Researcher: The target is a PF06476 family protein from Acinetobacter, possibly one domain of it, and the binder is a 65-residue minibinder made of three helices.
Target sequence: MKKLNLSIIALTLFCSPTYANTDPLKGCTAKKRNIEIQLKHAMLRGNKHEIQGLENALHQNINNCDDADLKAQRTQKVLEKQRKVEKLKVELQQQLAQGDQSKILKKQNKLSKAQDELKQARNELER
Starting binder, the first working design: QSLAERIVDAAKQVNDAFKNANEDVEDLYQDIKDAYDDGDLDEFREAVAAFIEKFGDDLYDALAQ

Modelled complex:
Amino acid sequence: MKKLNLSIIALTLFCSPTYANTDPLKGCTAKKRNIEIQLKHAMLRGNKHEIQGLENALHQNINNCDDADLKAQRTQKVLEKQRKVEKLKVELQQQLAQGDQSKILKKQNKLSKAQDELKQARNELER
Amino acid sequence: QSLAERIVDAAKQVNDAFKNANEDVEDLYQDIKDAYDDGDLDEFREAVAAFIEKFGDDLYDALAQ
């Protein structure tokens, strides 16, 4: 008597599906892919220190990356960049009241850079 | 090329190599770049010290090229 396919099917139905890797590429998995891309570029450049550093980063990602911790770190960066933007908005208003055009332009450029940094931090949070 | 400019260029090279592997390196590089653009020597020294703390070996290697 053969063990019926029914018994095999029942056992495979109780195996928990590991479908976590069917989600969109995000978090630790996306970071792993991006490290691999940078490692390829470092290998093309032939830079031994960059290669070693990226191999270490890849190893740390495979063994130690946690999606919840990564999201928390990225959230803290967004908050820090938001505070920098608000500080620079206040400083720009103060500079406008003083009327020195060279100093106004410098503060506007700093604000623009901080807004770009905030945008990048927000994008990183979704990666 | 001044020493400060060489440091900025070396930090950019390190940033380009590691920006997707290490999420602090872009901020560390940008602090150096911003301090350089502002001409703020104290800010520049602090930013470079912070960069060296995490990426000193990579920065020195880039400067040696």
The complexes here are model-built and the binding effects are computed from them, not measured. The first candidate carries one mutation, D27R, in helix 2. What does D27 do, and what does arginine change?

Modeller: In the working design, D27 forms salt bridges with two target lysines, K77 and K81. The D27R candidate is predicted to bind more weakly, so D27 stays. The model finds no placement for R27 that it trusts. The likely reason is charge: arginine is positive, as are both lysines, so an attraction becomes a repulsion.

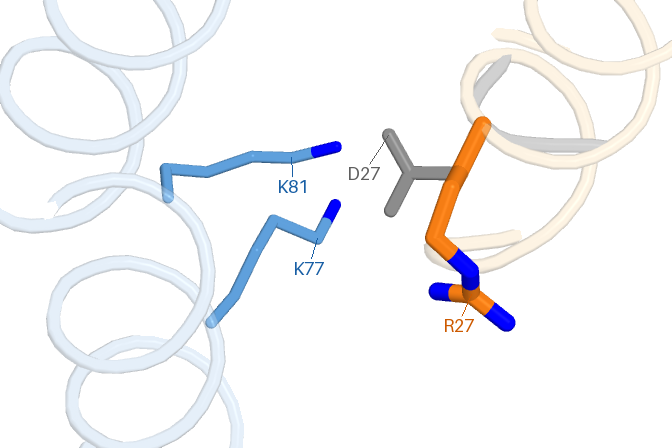
D27R beside target residues K77 and K81, with the old side chain in gray, the new one in orange and the target's residues in blue. The close-ups each come from a single predicted structure, whose polar contacts are dashed; the text counts only contacts that most of the models share.

Researcher: Next is F18D, in helix 1. What does the phenylalanine touch?

Modeller: F18 rests against G53 and L54 of the target. Swapping it for aspartate leaves the predicted binding about where it was, and the working design is kept. D18 has no lasting contact with the target, and the binder shifts in the model. N20 now meets L54, A21 meets A57, and E46 pairs with K87, while A17 loses E50 and D61 loses H49. Perhaps the new contacts make up for the lost ones, though contacts alone can't prove it.

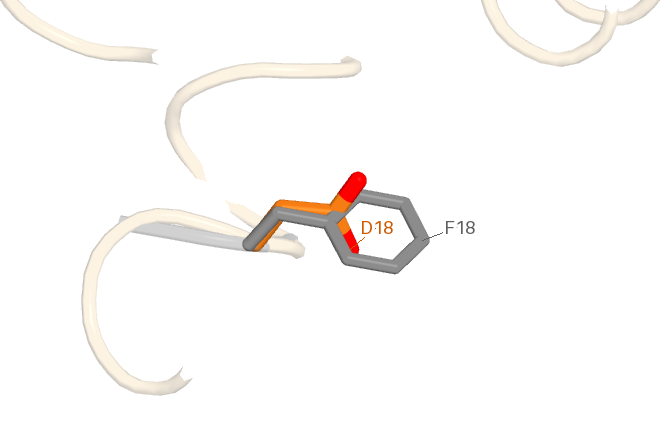
F18D, with the old binder laid onto the new pose; no target residue is close enough to be drawn.

Researcher: The next candidate combines three helix 1 mutations: Q13L, A17E and F18Y. What are the old residues doing?

Modeller: Q13 lies at the edge of N47 and E50, A17 sits against E50, and F18 covers G53 and L54. Taken together, the mutations bring no clear change in silico, and the working design stands. L13 and Y18 hold no steady contact, and E17 only grazes H49, Q52 and G53. The binder shifts again: N20 reaches L54 and E46 pairs with K87, but E43 comes near E91, another negative charge, and D61 loses H49. Gains and losses may offset each other, and the three mutations can't be judged separately.

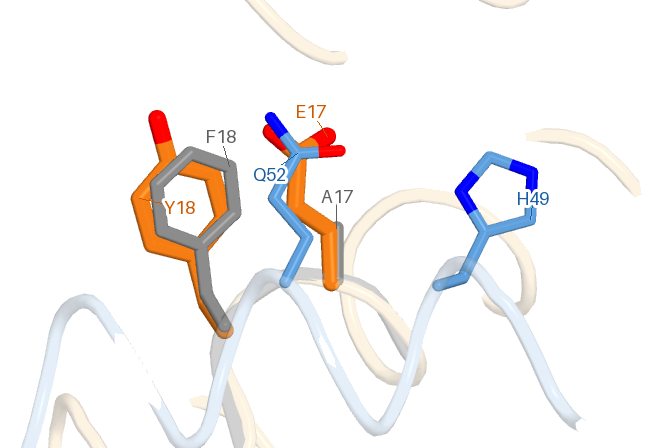
A17E and F18Y near target residues H49 and Q52, with the old binder laid onto the new pose.

Researcher: What about D37R, in helix 2?

Modeller: D37 has no steady contact with the target. The model expects D37R to bind about as well as the working design, which therefore stays. R37 makes no steady contact either, although the pose moves somewhat. A side chain that touches nothing before or after the change has little direct say in binding, which fits the result.

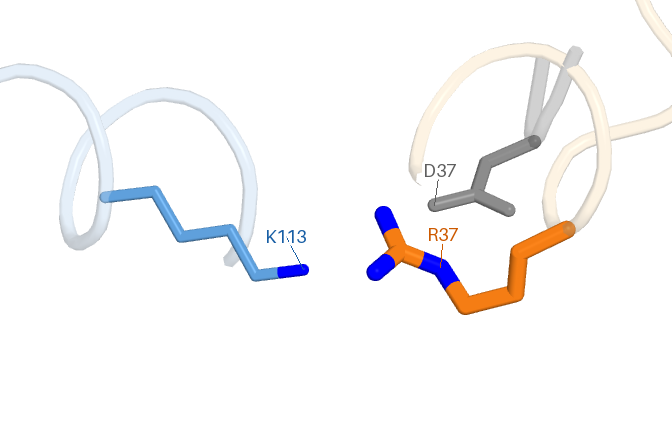
D37R, with target residue K113 drawn.

Researcher: Now another triple: N20E and A21V in helix 1, with Q30E in helix 2. What is at stake?

Modeller: N20 rests on the target's N34 and Q38. A21 is lightly placed among K31, I35, L54 and A57, and Q30 touches nothing steadily. This candidate underperforms the working design in silico and is set aside. No trustworthy pose emerges, so there are no new contacts to read. One possibility is that the larger side chains at 20 and 21 crowd a close-fitting surface, but the blame can't be assigned to any one of the three.

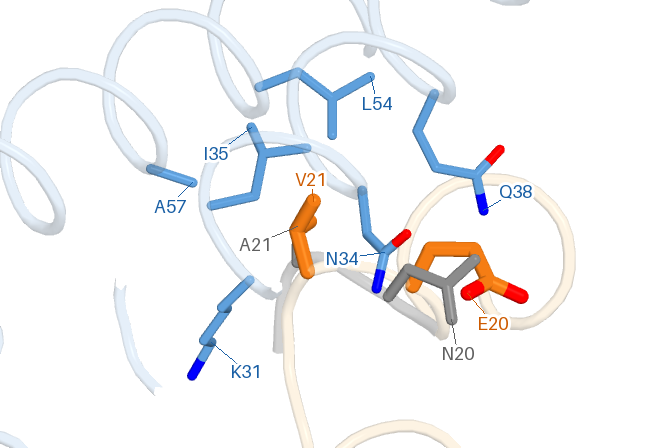
N20E and A21V by target residues K31, N34, I35, Q38, L54 and A57, with the variant laid onto the earlier design's pose.

Researcher: A21D changes position 21 alone. Does that tell us more?

Modeller: It does. A21 is the small residue lightly touching K31, I35, L54 and A57. With aspartate there, the candidate is less likely to bind, by the model, and A21 is retained. Again the model can't settle on a pose. Three of those four neighbours are nonpolar, so a charged side chain probably loses its contact with water there for little return.

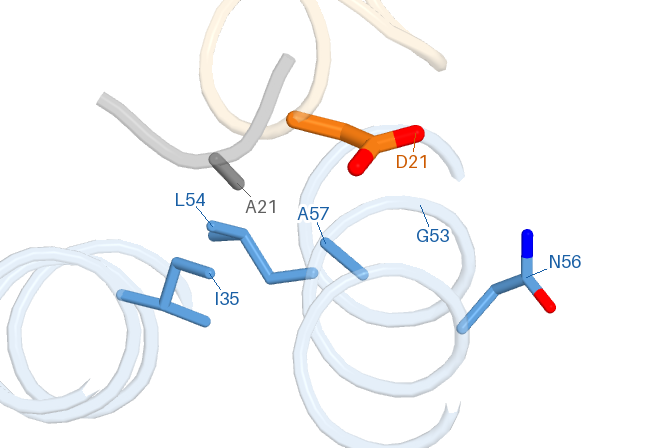
A21D near target residues I35, G53, L54, N56 and A57.

Researcher: Then N20D, a single mutation at position 20. The asparagine touches N34 and Q38. What does aspartate do?

Modeller: The modelled interaction gets much stronger, and N20D is carried into the working design. D20 keeps the contacts with N34 and Q38, adds a salt bridge with the target's R127, and makes a hydrogen bond to Q38 through its own backbone. Elsewhere, E23 now reaches L70 and Q73, and D38 pairs with K113. The likeliest cause is the negative charge, which asparagine lacks, facing R127 in a side chain of nearly the same size.

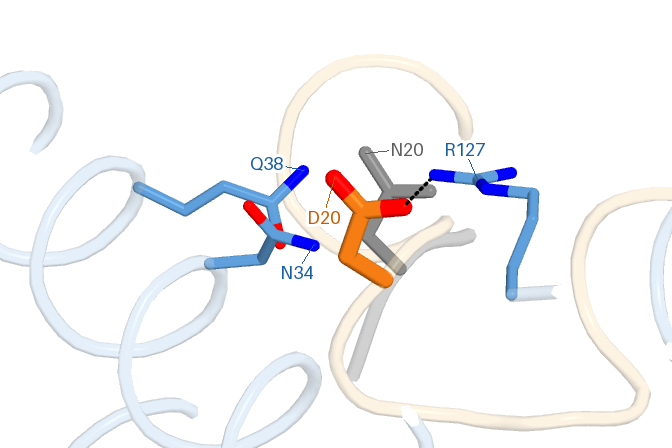
N20D with target residues N34, Q38 and R127.

Researcher: With D20 in place, position 27 comes up again, this time as D27W. That gives up the salt bridges with K77 and K81. Is it worth it?

Modeller: By the model, yes: D27W is predicted to bind more tightly, and it joins the working design. W27 spreads over K77, K81, E117, Q120 and A121. Q30 gains a hydrogen bond to Q120 and D58 one to H49, while E23 loses its backbone hydrogen bond to K77 and E26 comes near E124, a like charge. The probable gain is size: a broad aromatic ring can cover several residues at once, including the carbon chains of the lysines.

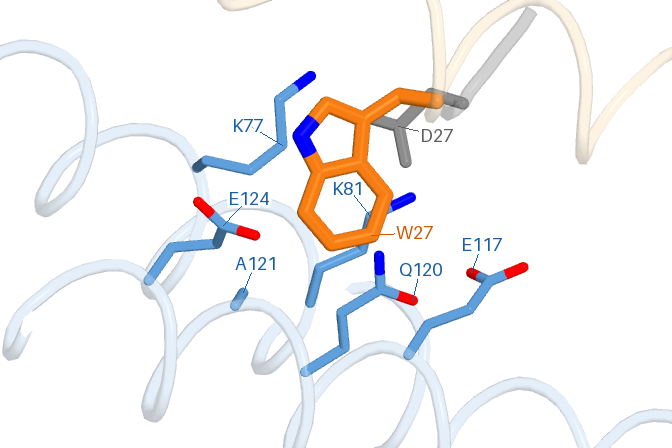
D27W with target residues K77, K81, E117, Q120, A121 and E124.

Researcher: The next candidate has N22K and E23L in the loop after helix 1, and E26S in helix 2. What are those residues doing now?

Modeller: N22 just reaches K31. E23 is busier, forming salt bridges with K31 and R74 and resting on L70 and Q73, though it also lies near E124. E26 is close to E124 too. The triple is expected to hurt binding badly, so none of it is kept. The model offers no reliable pose. Leucine can't form E23's salt bridges, and K22 would bring a positive charge towards K31. Either could contribute, but the candidate doesn't separate them.

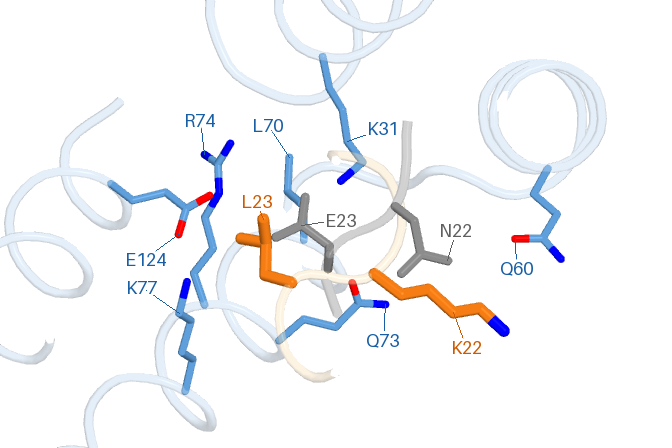
N22K and E23L near target residues K31, Q60, L70, Q73, R74, K77 and E124.

Researcher: Back to position 20 with D20Q. D20 holds N34, Q38 and R127. Can glutamine stand in for it?

Modeller: Not according to the model, which has the interaction becoming far weaker, so D20 remains. Q20 turns up against L54 in a shifted pose, where A17 and F18 lose E50 and F18 also loses G53. Glutamine is polar but uncharged, so it can't replace the salt bridge with R127.

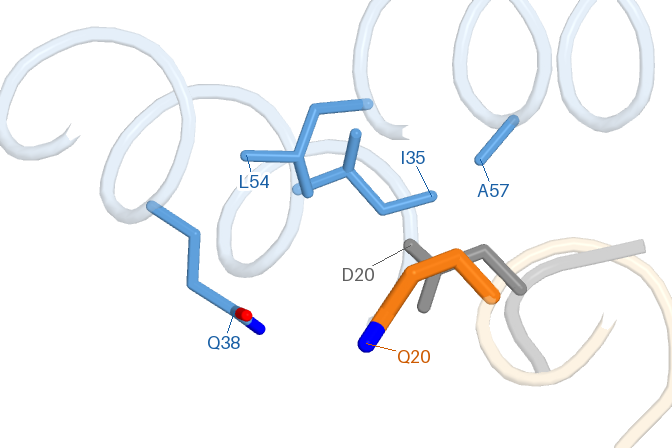
D20Q near target residues I35, Q38, L54 and A57, with the old binder laid onto the new pose.

Researcher: And D20S, which is smaller but still polar?

Modeller: D20S is also much less likely to bind, by the model, and is dropped. S20 makes only slight contact with K31, I35, L54 and A57. The pose shifts, and A17 and F18 lose the same contacts as with glutamine. D24 and D40 find new salt bridges, with K77 and K106, yet these don't rescue the prediction. Like glutamine, serine has no charge to offer R127.

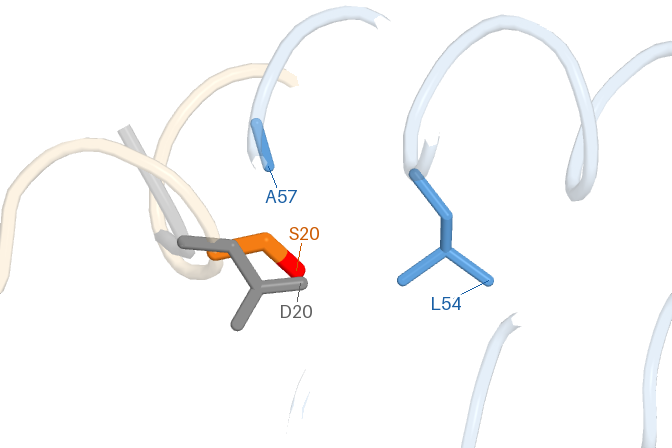
D20S near target residues L54 and A57, with the old binder laid onto the new pose.

Researcher: D24V moves to the start of helix 2. What does D24 contribute?

Modeller: Little directly: it only brushes the target's Q73. Even so, D24V is predicted to bind far more weakly, and D24 is kept. V24 sits against Q73 and Q76, but in a different pose of the binder. Its own contacts have grown, so they don't explain the drop. The changed pose may matter more.

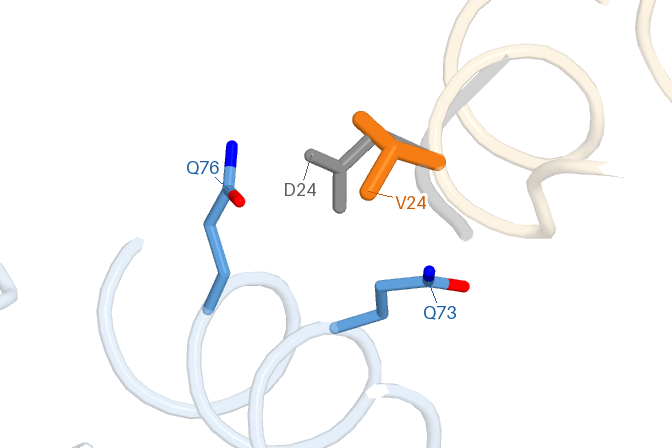
D24V near target residues Q73 and Q76, with the old binder laid onto the new pose.

Researcher: Now helix 3, with D61L. D61 rests against H49. What happens with leucine?

Modeller: Hardly anything changes in the predicted binding, and the working design keeps D61. L61 still lies against H49, and D58 now touches that histidine as well. Since the contact survives the swap, it seems not to depend on a charge at position 61.

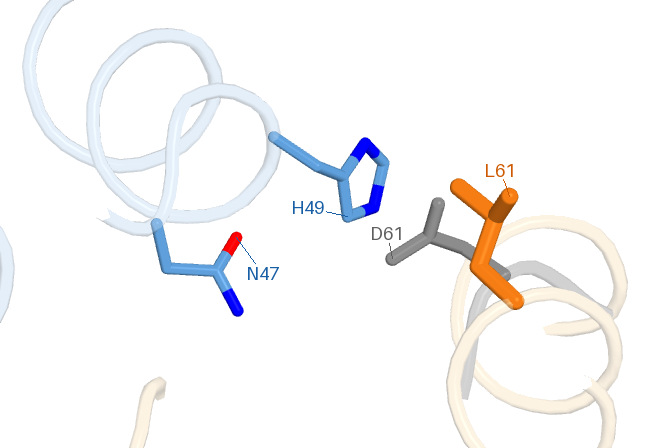
D61L with target residues N47 and H49.

Researcher: A large aromatic helps at 27 in the model. Does D20W do the same at position 20?

Modeller: No. D20W falls far behind the working design in silico, and D20 stays. W20 reaches I35, Q38 and L54, A21 meets A57, and D24 pairs with K77. But the pose shifts, R127 loses its partner, and A17 and F18 again lose E50, with G53 lost to F18 too. As with glutamine and serine, the missing negative charge is the simplest explanation, and tryptophan's bulk may add to it.

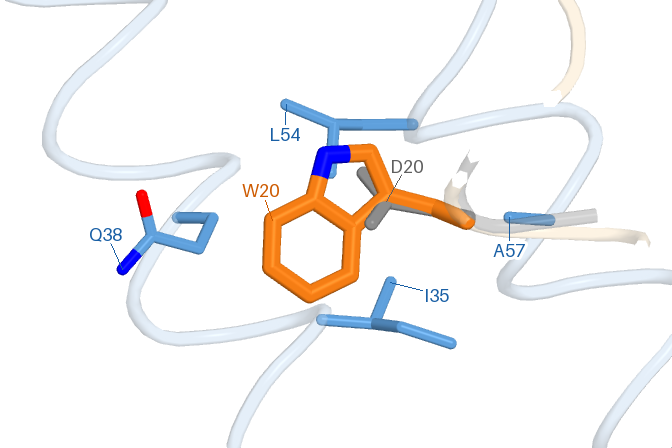
D20W near target residues I35, Q38, L54 and A57, with the old binder laid onto the new pose.

Researcher: Another triple: N22F in the loop, with D58Y and D61R in helix 3. What do the old residues touch?

Modeller: N22 just reaches K31, D58 has a hydrogen bond to H49, and D61 rests against H49. Together the mutations are expected to help, and all three enter the working design. F22 lightly touches A57, Y58 covers G53, and R61 both lies against H49 and hydrogen-bonds to it. The larger side chains may simply reach more of the target, but the gain belongs to the set, not to any one member.

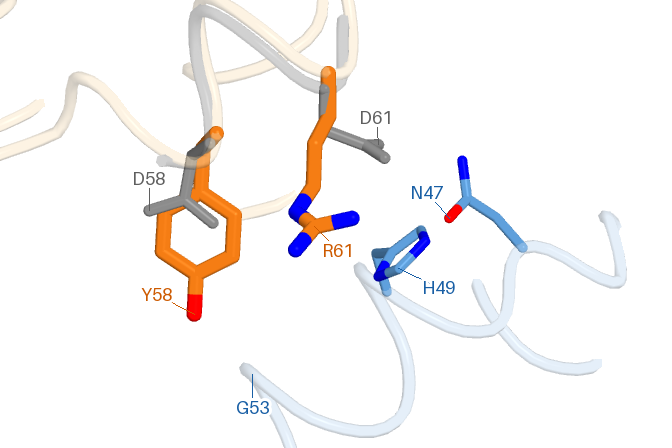
D58Y and D61R with target residues N47, H49 and G53.

Researcher: And Q13Y, in helix 1, where glutamine lies at the edge of N47 and E50?

Modeller: The model expects much weaker binding, and Q13 is retained. Y13 does gain a hydrogen bond to N47 and contact with H49, while A21 loses its backbone hydrogen bond to Q38. That one loss hardly accounts for so large a drop, so the contacts leave it mostly unexplained.

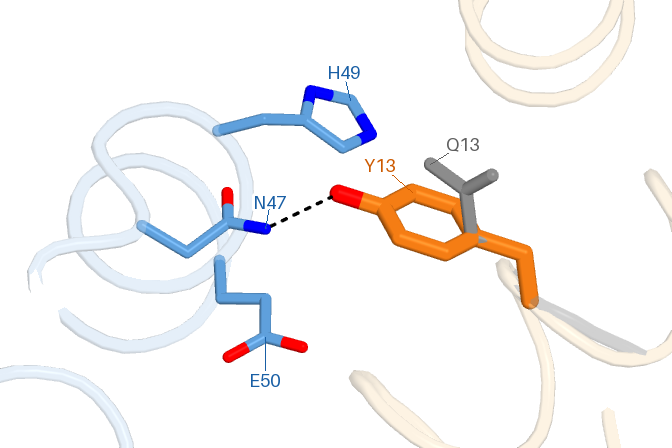
Q13Y near target residues N47, H49 and E50, with the old binder laid onto the new pose.

Researcher: Which design is the overall best, then?

Modeller: The one carrying N20D, D27W, N22F, D58Y and D61R. It is predicted to bind far more tightly than the starting design, with a confident modelled interface.
Best design: QSLAERIVDAAKQVNDAFKDAFEDVEWLYQDIKDAYDDGDLDEFREAVAAFIEKFGDYLYRALAQ

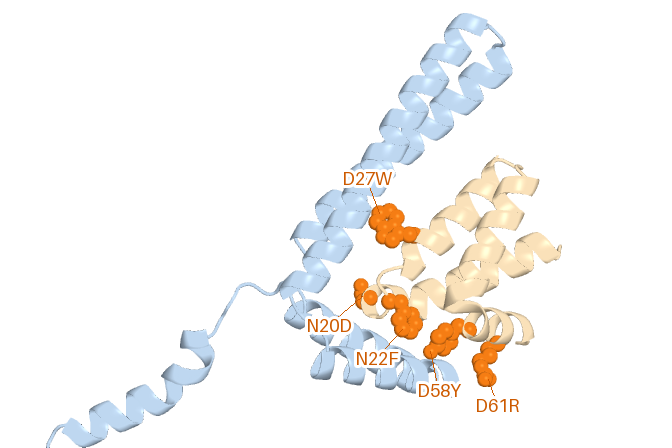
The whole final complex, with the target in pale blue, the binder in pale orange and the side chains that differ from the start as orange spheres.

Researcher: What does this target want from a binder?

Modeller: Above all, the predictions favor aspartate at position 20, beside N34 and Q38 and paired with R127. Asparagine, glutamine, serine and tryptophan all do worse there. Glutamate was tried only within a failed triple, so it remains open.

Position 27 favors a broad aromatic over K77, K81, E117, Q120 and A121. Aspartate is a weaker option, and arginine is one to avoid beside those lysines.

Position 21 favors a small, uncharged residue: alanine works and aspartate hurts. Keep D24 and Q13 too, since D24V and Q13Y are both predicted to cost a lot, for reasons the contacts don't make clear.

Around H49 and G53 there is more freedom. Leucine at 61 changes little, and R61 with Y58 and F22 helps as a set. F18 touches E50, G53 and L54 in the best design, but its value is uncertain, because F18D made little difference in the starting design.

The target's many lysines and arginines suit acidic partners: E23 with K31 and R74, D38 with K113, E43 with K110. None of these was tested alone. Acids also have a possible cost near E117 and E124, where E23, E26, D31 and D34 already place like charges close by. Position 37 touches nothing steadily, so it is a poor place to look for gains.